Designing a minibinder for a Rokubacteria STAS domain

The target is a STAS domain-containing protein from unclassified Candidatus Rokubacteria, possibly just one domain of the full protein. The binder is a helical minibinder of 93 residues. All structures and outcomes here are computed, and none is measured in an experiment.

Target sequence: MLRIEPVETSIGDCVLRLEGEVVGPWVAEIRRSCDQALATGARLTLELTDVTFIDRAGVELFRQLMRAGVVVVNCSPFLQTQLGT

Starting binder: GLTAEDIREAMRIFAEVVAKAKGYSDYEELREKEPKVAHNIERHAEFMVDILEEDGDEEAVRHLLRGIIDAFRDEIPSEELDKAREVVLRRIQ

This is the structural model for those sequences.
Amino acid sequence: MLRIEPVETSIGDCVLRLEGEVVGPWVAEIRRSCDQALATGARLTLELTDVTFIDRAGVELFRQLMRAGVVVVNCSPFLQTQLGT
Amino acid sequence: GLTAEDIREAMRIFAEVVAKAKGYSDYEELREKEPKVAHNIERHAEFMVDILEEDGDEEAVRHLLRGIIDAFRDEIPSEELDKAREVVLRRIQ
């Protein structure tokens, strides 16, 4: 189960808070949410404090997003290791 | 070389240390009392097995295993964590 929740921020910034497990079809849902946010021209931050697990497709997605300038914050030590941060 | 069985056994050993450090009699009791913690340990074990079997990347597995152990630094006392780290990492060297 994954929740994707927009967080109110200043103009030009978008934060999506993720909670749960990034697995299976949820990877596609995260991509869609990120694409929607980026289409507005906002700087996008993904907040992962309550993310407990990421599957291999999810790791690849987050790496692609970080290469594209998306900021990822509050990863657990394990997730930081998976993502190369 | 490193095998899926090595990873699963290393993670089984780690899981029992976590259970004992949290005051449970064994991992089975941890699974009953804290199923989210147990699920997380089991998911990460299979993630590392998948990397080994699909990519053959033993160094990535060792790196990730260190990371999952360190993720429990706020869950168990540091002395117990250090013991677990030594035992687990020795098995996969």

The site on the target combines loop residues (E21, V23 and T52 to D55) with helical ones, including R56, V59, P77, F78, T81 and Q82. At the start, the binder meets it mostly through helix 3: H39 and R43 engage target E21, F47 lies against target F53 and its neighbours, and E54 and D55 form salt bridges with target R56. Each mutant is compared with the parent, the best design up to that point. Mutations always refer to the binder.

1. What does H44Y+I51V+H63F+E75L do across helices 3 and 4? Result: a predicted gain, and this mutant becomes the parent. H44 lay against target F78, whereas Y44 reaches target F53 and Q82. L75 now covers F78, with A71 joining in as I68 lets go. V51 keeps the contact with target R56, and F63 grazes target T81. Leucine plausibly suits an aromatic neighbour better than glutamate, but no single mutation can take the credit.

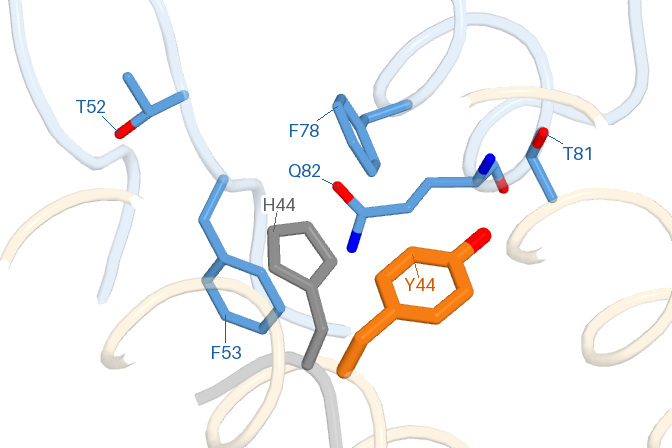
H44Y near target F53, F78 and Q82, with the old side chain gray, the new one orange and target residues blue. In every panel, a dashed line is a polar contact in that particular model; only those that persist from model to model count as bonds in the text.

2. How does Y44V+L64R fare? Result: it is predicted to diminish binding sharply, and no reliable complex emerges. Valine is probably too short to replace Y44 against target F53 and Q82, while arginine puts a charge where L64 met target T81. Either could be responsible.

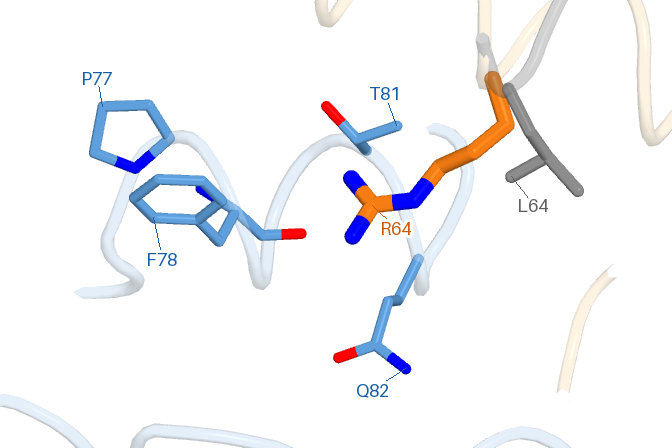
L64R, overlaid on the parent's pose, near target F78, T81 and Q82.

3. What about R43Y+Y44H+D50T+A71E? Result: a large predicted loss, with the binder's placement uncertain. Tyrosine cannot reproduce the salt bridge from R43 to target E21, and glutamate brings charge to where A71 touched target P77 and F78. Y44 and D50, both in contact with the target, change too, so the cause is unresolved.

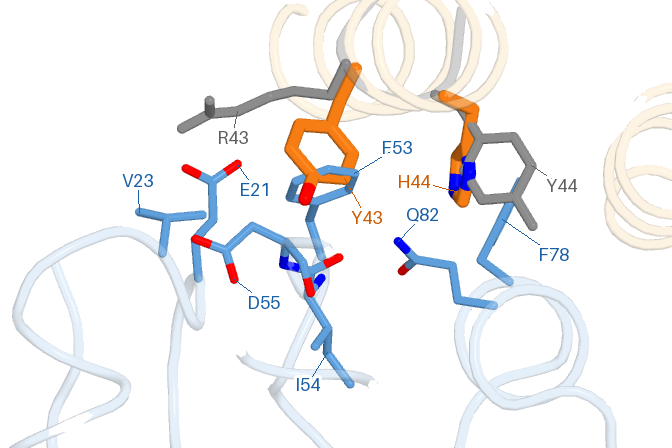
Y44H and R43Y, overlaid on the parent's pose, near target E21, F53 and F78.

4. Does A60R, in helix 4, make a difference? Result: predicted binding is essentially unchanged, and the parent stays. A60 made no steady contact. R60 hydrogen-bonds to the backbone of target Q82 but sits near the like charge of target R63, and the salt bridge from E54 to target R56 lapses. These effects may cancel.

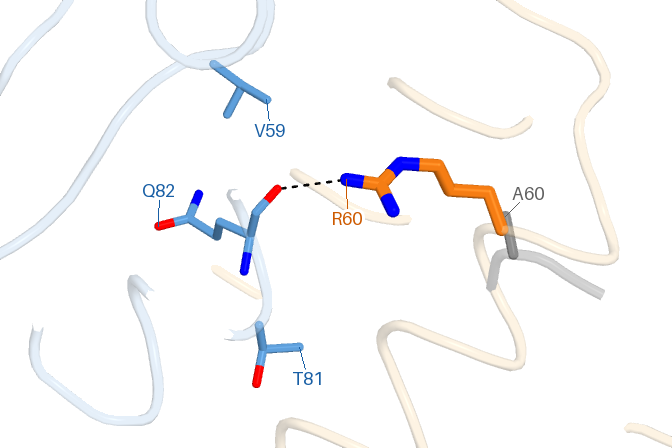
A60R near target V59, T81 and Q82.

5. What happens with R43Q+D50I+V51A+D55M, all in helix 3? Result: the set is computed to be strongly unfavorable, yielding no trustworthy binding mode. It removes the charges that paired R43 with target E21 and binder D55 with target R56, and alters two more neighbours of R56. Lost charge pairing is a likely contributor.

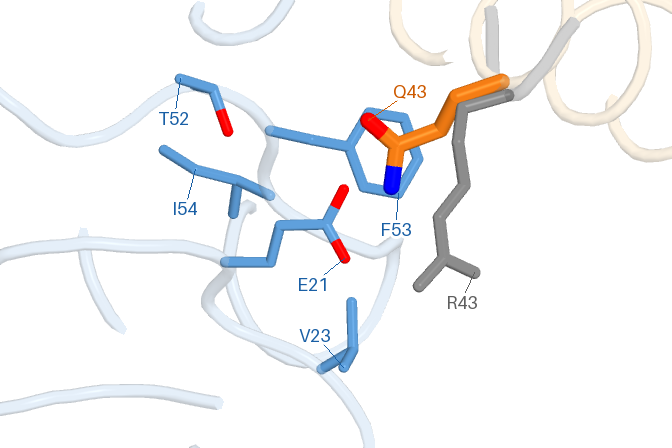
R43Q, overlaid on the parent's pose, near target E21, V23 and F53.

6. And D55Y alone? Result: a steep predicted loss, leaving the docking unresolved. Binder D55 formed a salt bridge with target R56, which a bulky, neutral tyrosine cannot make. This single change suggests that the acid matters.

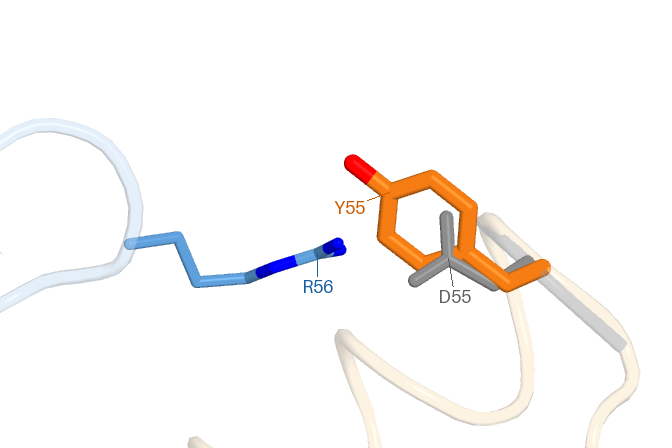
D55Y, overlaid on the parent's pose, beside target R56.

7. What is the effect of N40F in helix 3? Result: it is predicted to diminish binding. N40 only brushed target T52, whereas F40 rests against target F53 and F78, and helix 4 picks up contacts too. However, the backbone hydrogen bond between D50 and target R56 disappears. The contacts do not clearly explain the loss, and more of them is evidently no guarantee.

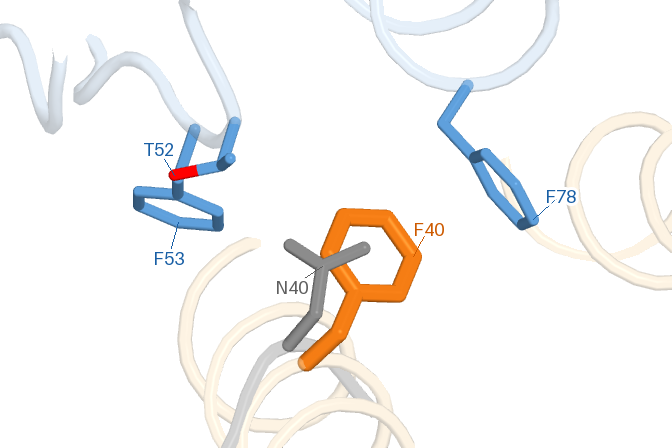
N40F near target T52, F53 and F78.

8. How does R43I+Y44Q+F47H+A71L compare? Result: it is computed to be highly unfavorable, with no dependable arrangement of the two proteins. R43, Y44 and F47 all leaned on target F53, so its cover changes wholesale, and the salt bridge to target E21 becomes impossible. Position 71 also grows beside target P77 and F78. The blame cannot be divided.

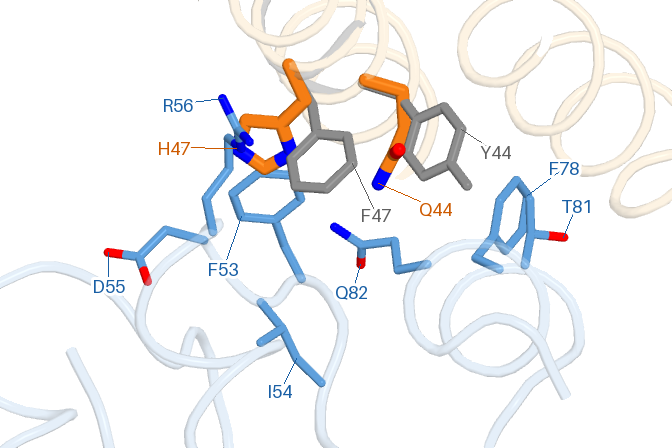
F47H and Y44Q, overlaid on the parent's pose, near target F53, R56 and Q82.

9. What does D74E do in helix 4? Result: it is predicted to boost binding, and E74 is carried forward. D74 had no steady partner. Glutamate, one methylene longer, just reaches target P77, and I68 regains contact with target F78. The extra reach may help, as may glutamate's greater preference for helices.

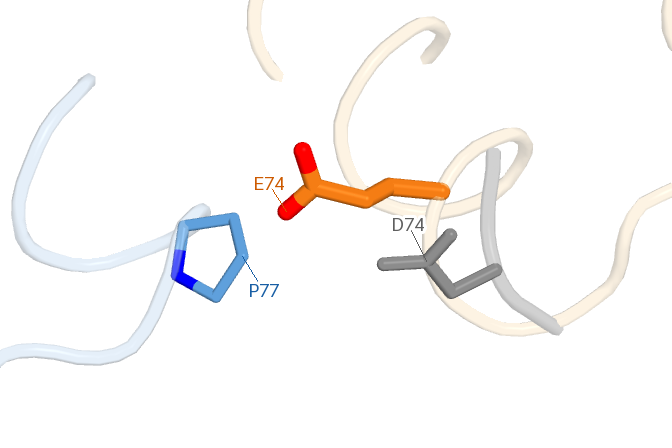
D74E beside target P77.

10. What comes of V51E+D55E+G67K+F72L? Result: a major predicted loss, without a credible complex. Positions 51 and 55 both faced target R56, G67 skimmed target T81, and F72 lay against target F78. Offering R56 an additional acid does not rescue the combination, though any of these changes could be at fault.

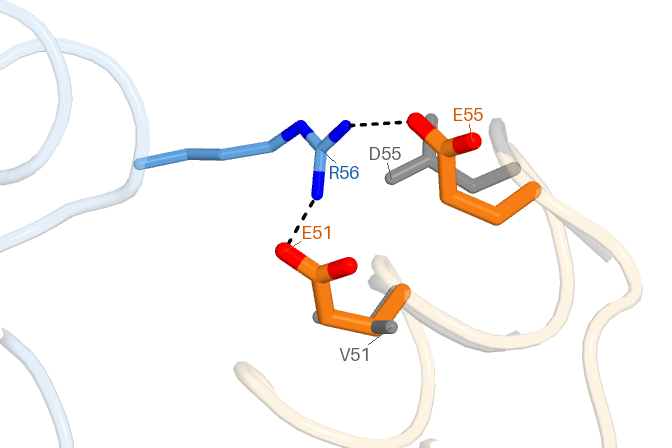
V51E and D55E beside target R56.

11. How does A60R+V87A behave? Result: the pair is predicted to diminish binding greatly. R60 again bonds to the backbone of target Q82 while approaching target R63. D50 and E54 lose their polar links to target R56, and L75 leaves target F78. Position 87, in helix 5, has no steady target contact before or after, so any effect there is probably indirect.

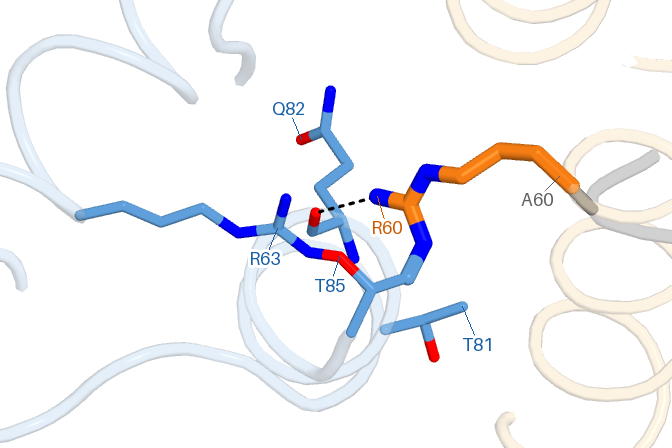
A60R near target R63, T81, Q82 and T85.

12. What about Y44K+F47L+E54L+L64R? Result: it is computed to be very unfavorable, and the binder finds no convincing position. In this parent, Y44 hydrogen-bonds to the backbone of target T52 and touches target F53, F78 and Q82. The mutant removes that ring, the F47 ring, the E54 salt bridge and the leucine against target T81, too much to single out a cause.

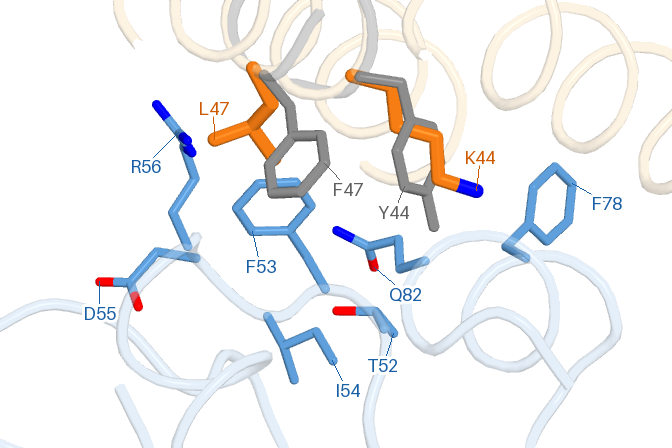
F47L and Y44K, overlaid on the parent's pose, near target F53, R56 and F78.

13. How does A60R alone fare now that the parent carries E74? Result: a predicted loss. The bond to target Q82 and the proximity to target R63 recur, while D50 and V51 lose their contacts with target R56. Arginine here has been neutral at best, perhaps because repulsion offsets its hydrogen bond. The deeper drop in mutant 11 suggests that V87A carried its own cost.

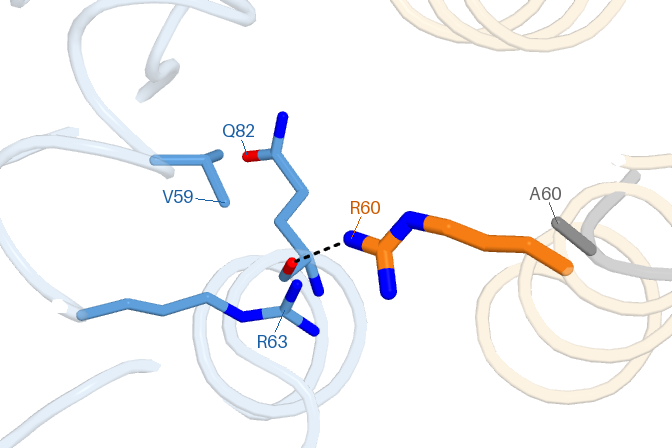
A60R near target V59, R63 and Q82.

14. What does A71L do by itself? Result: a large predicted loss. Leucine touches target P77 and F78 just as alanine did, but Y44 loses target F53, F78 and its hydrogen bond to T52, moving toward T81. The bigger side chain seems to push the interface out of register.

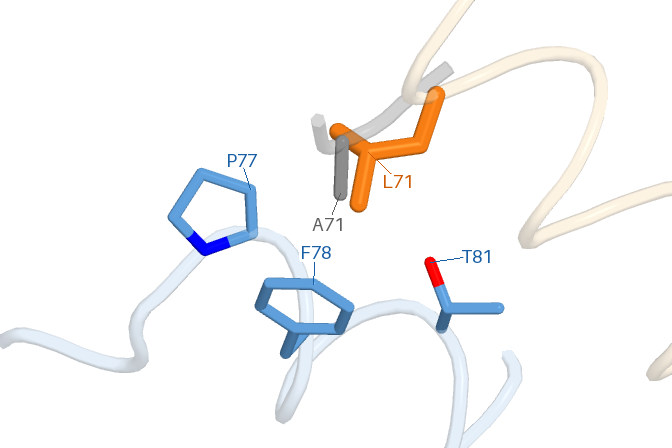
A71L near target P77, F78 and T81.

15. What is the effect of E34D+V37L, in a loop and in helix 3? Result: the pair is computed to be favorable and joins the parent. Neither position contacts the target steadily, before or after. Elsewhere, N40 hydrogen-bonds to the backbone of target T52 and F47 reaches target Q82, while I68 leaves target F78. The pair may adjust how helix 3 sits, but the contacts cannot establish that.

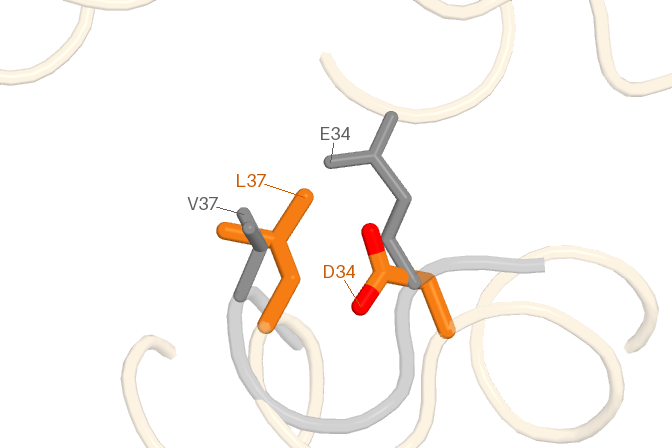
E34D and V37L, with no target residue close enough to be drawn.

16. How does F47V+F72W turn out? Result: it is predicted to diminish binding severely, with no well-defined complex. F47 spanned target F53, D55, R56, V59 and Q82, a surface valine is unlikely to cover. Tryptophan may also crowd target F78, where F72 sat.

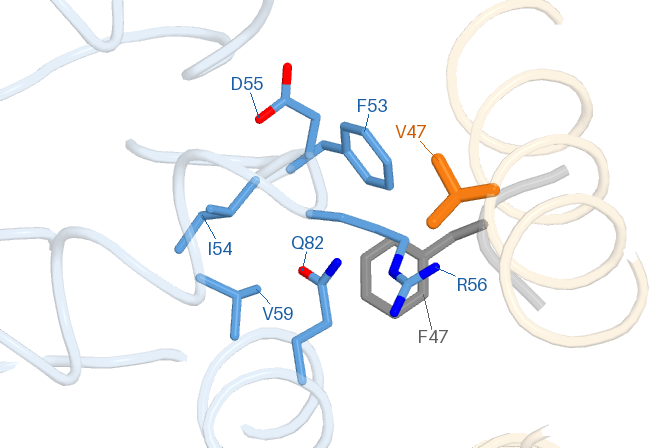
F47V, overlaid on the parent's pose, near target F53, R56, V59 and Q82.

17. And F47Q alone? Result: a heavy predicted loss. Glutamine hydrogen-bonds to target Q82 and the backbone of target I54, and still touches R56, but it gives up target F53, D55 and V59. H39, N40 and Y44 also lose their hydrogen bonds to the target. New polar bonds apparently cannot replace the ring's broad packing.

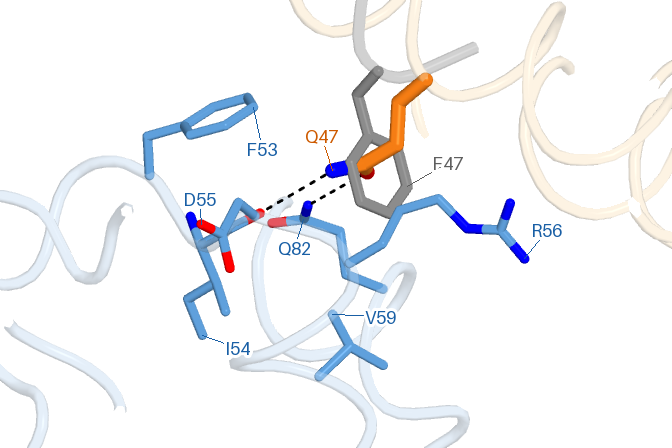
F47Q near target F53, I54, R56 and Q82.

18. What happens with F72L on its own? Result: it is computed to be strongly unfavorable. Leucine still touches target F78, yet V51 and E54 lose their hold on target R56. The phenylalanine may help brace the binder's helices, although the local contacts leave the size of the loss unexplained.

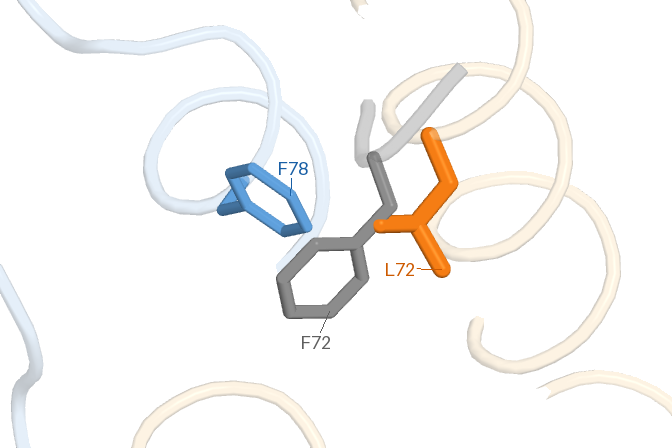
F72L beside target F78.

19. What does G67A do in helix 4? Result: a substantial predicted loss. Glycine hardly met target T81, while alanine presses against it, and F47 loses target D55 and Q82. Even one methyl group may wedge the surfaces apart here.

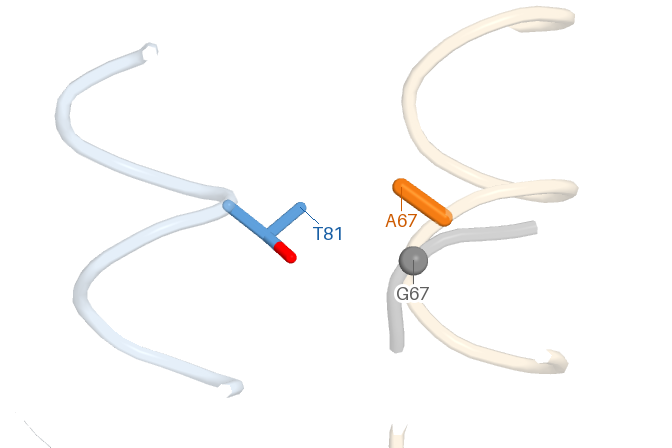
G67A beside target T81.

The best design is mutant 15, which carries E34D+V37L+H44Y+I51V+H63F+D74E+E75L. It is predicted to bind far better than the starting design, and its modelled interface is confident.

Final binder: GLTAEDIREAMRIFAEVVAKAKGYSDYEELREKDPKLAHNIERYAEFMVDVLEEDGDEEAVRFLLRGIIDAFRELIPSEELDKAREVVLRRIQ

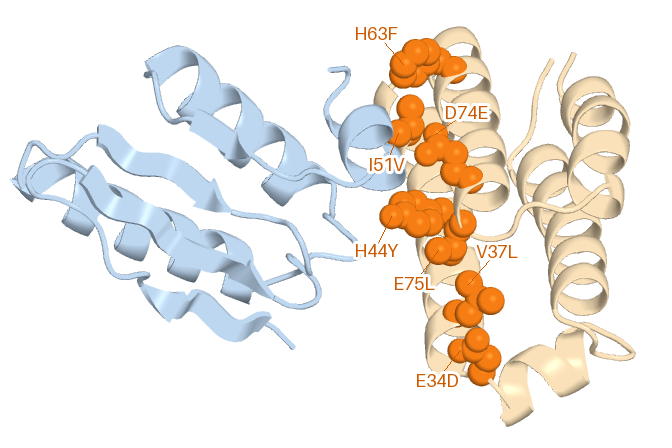
The final complex, with the target pale blue, the binder pale orange and side chains that differ from the start as orange spheres.

So what does this target want? The predictions favor an aromatic centre on binder helix 3, with F47 spread over target F53 and V59, and Y44 bridging target F53 and F78. Around it they favor complementary polar groups: H39 and R43 for target E21, N40 for the backbone of target T52, and the acids E54 and D55 for target R56. On helix 4, they favor F72 and L75 against target F78, F63 and L64 against target T81, and E74 reaching target P77. Single mutations support F47, D55, F72 and E74 most directly, while Y44, F63 and L75 arrived together.

The predictions also favor keeping binder G67 and A71 small. They argue against a polar residue at 47, an aromatic ring at 40 or 55, leucine at 72, and arginine at 60 near target R63. Above all, they disfavor adding one contact at the expense of those already in place.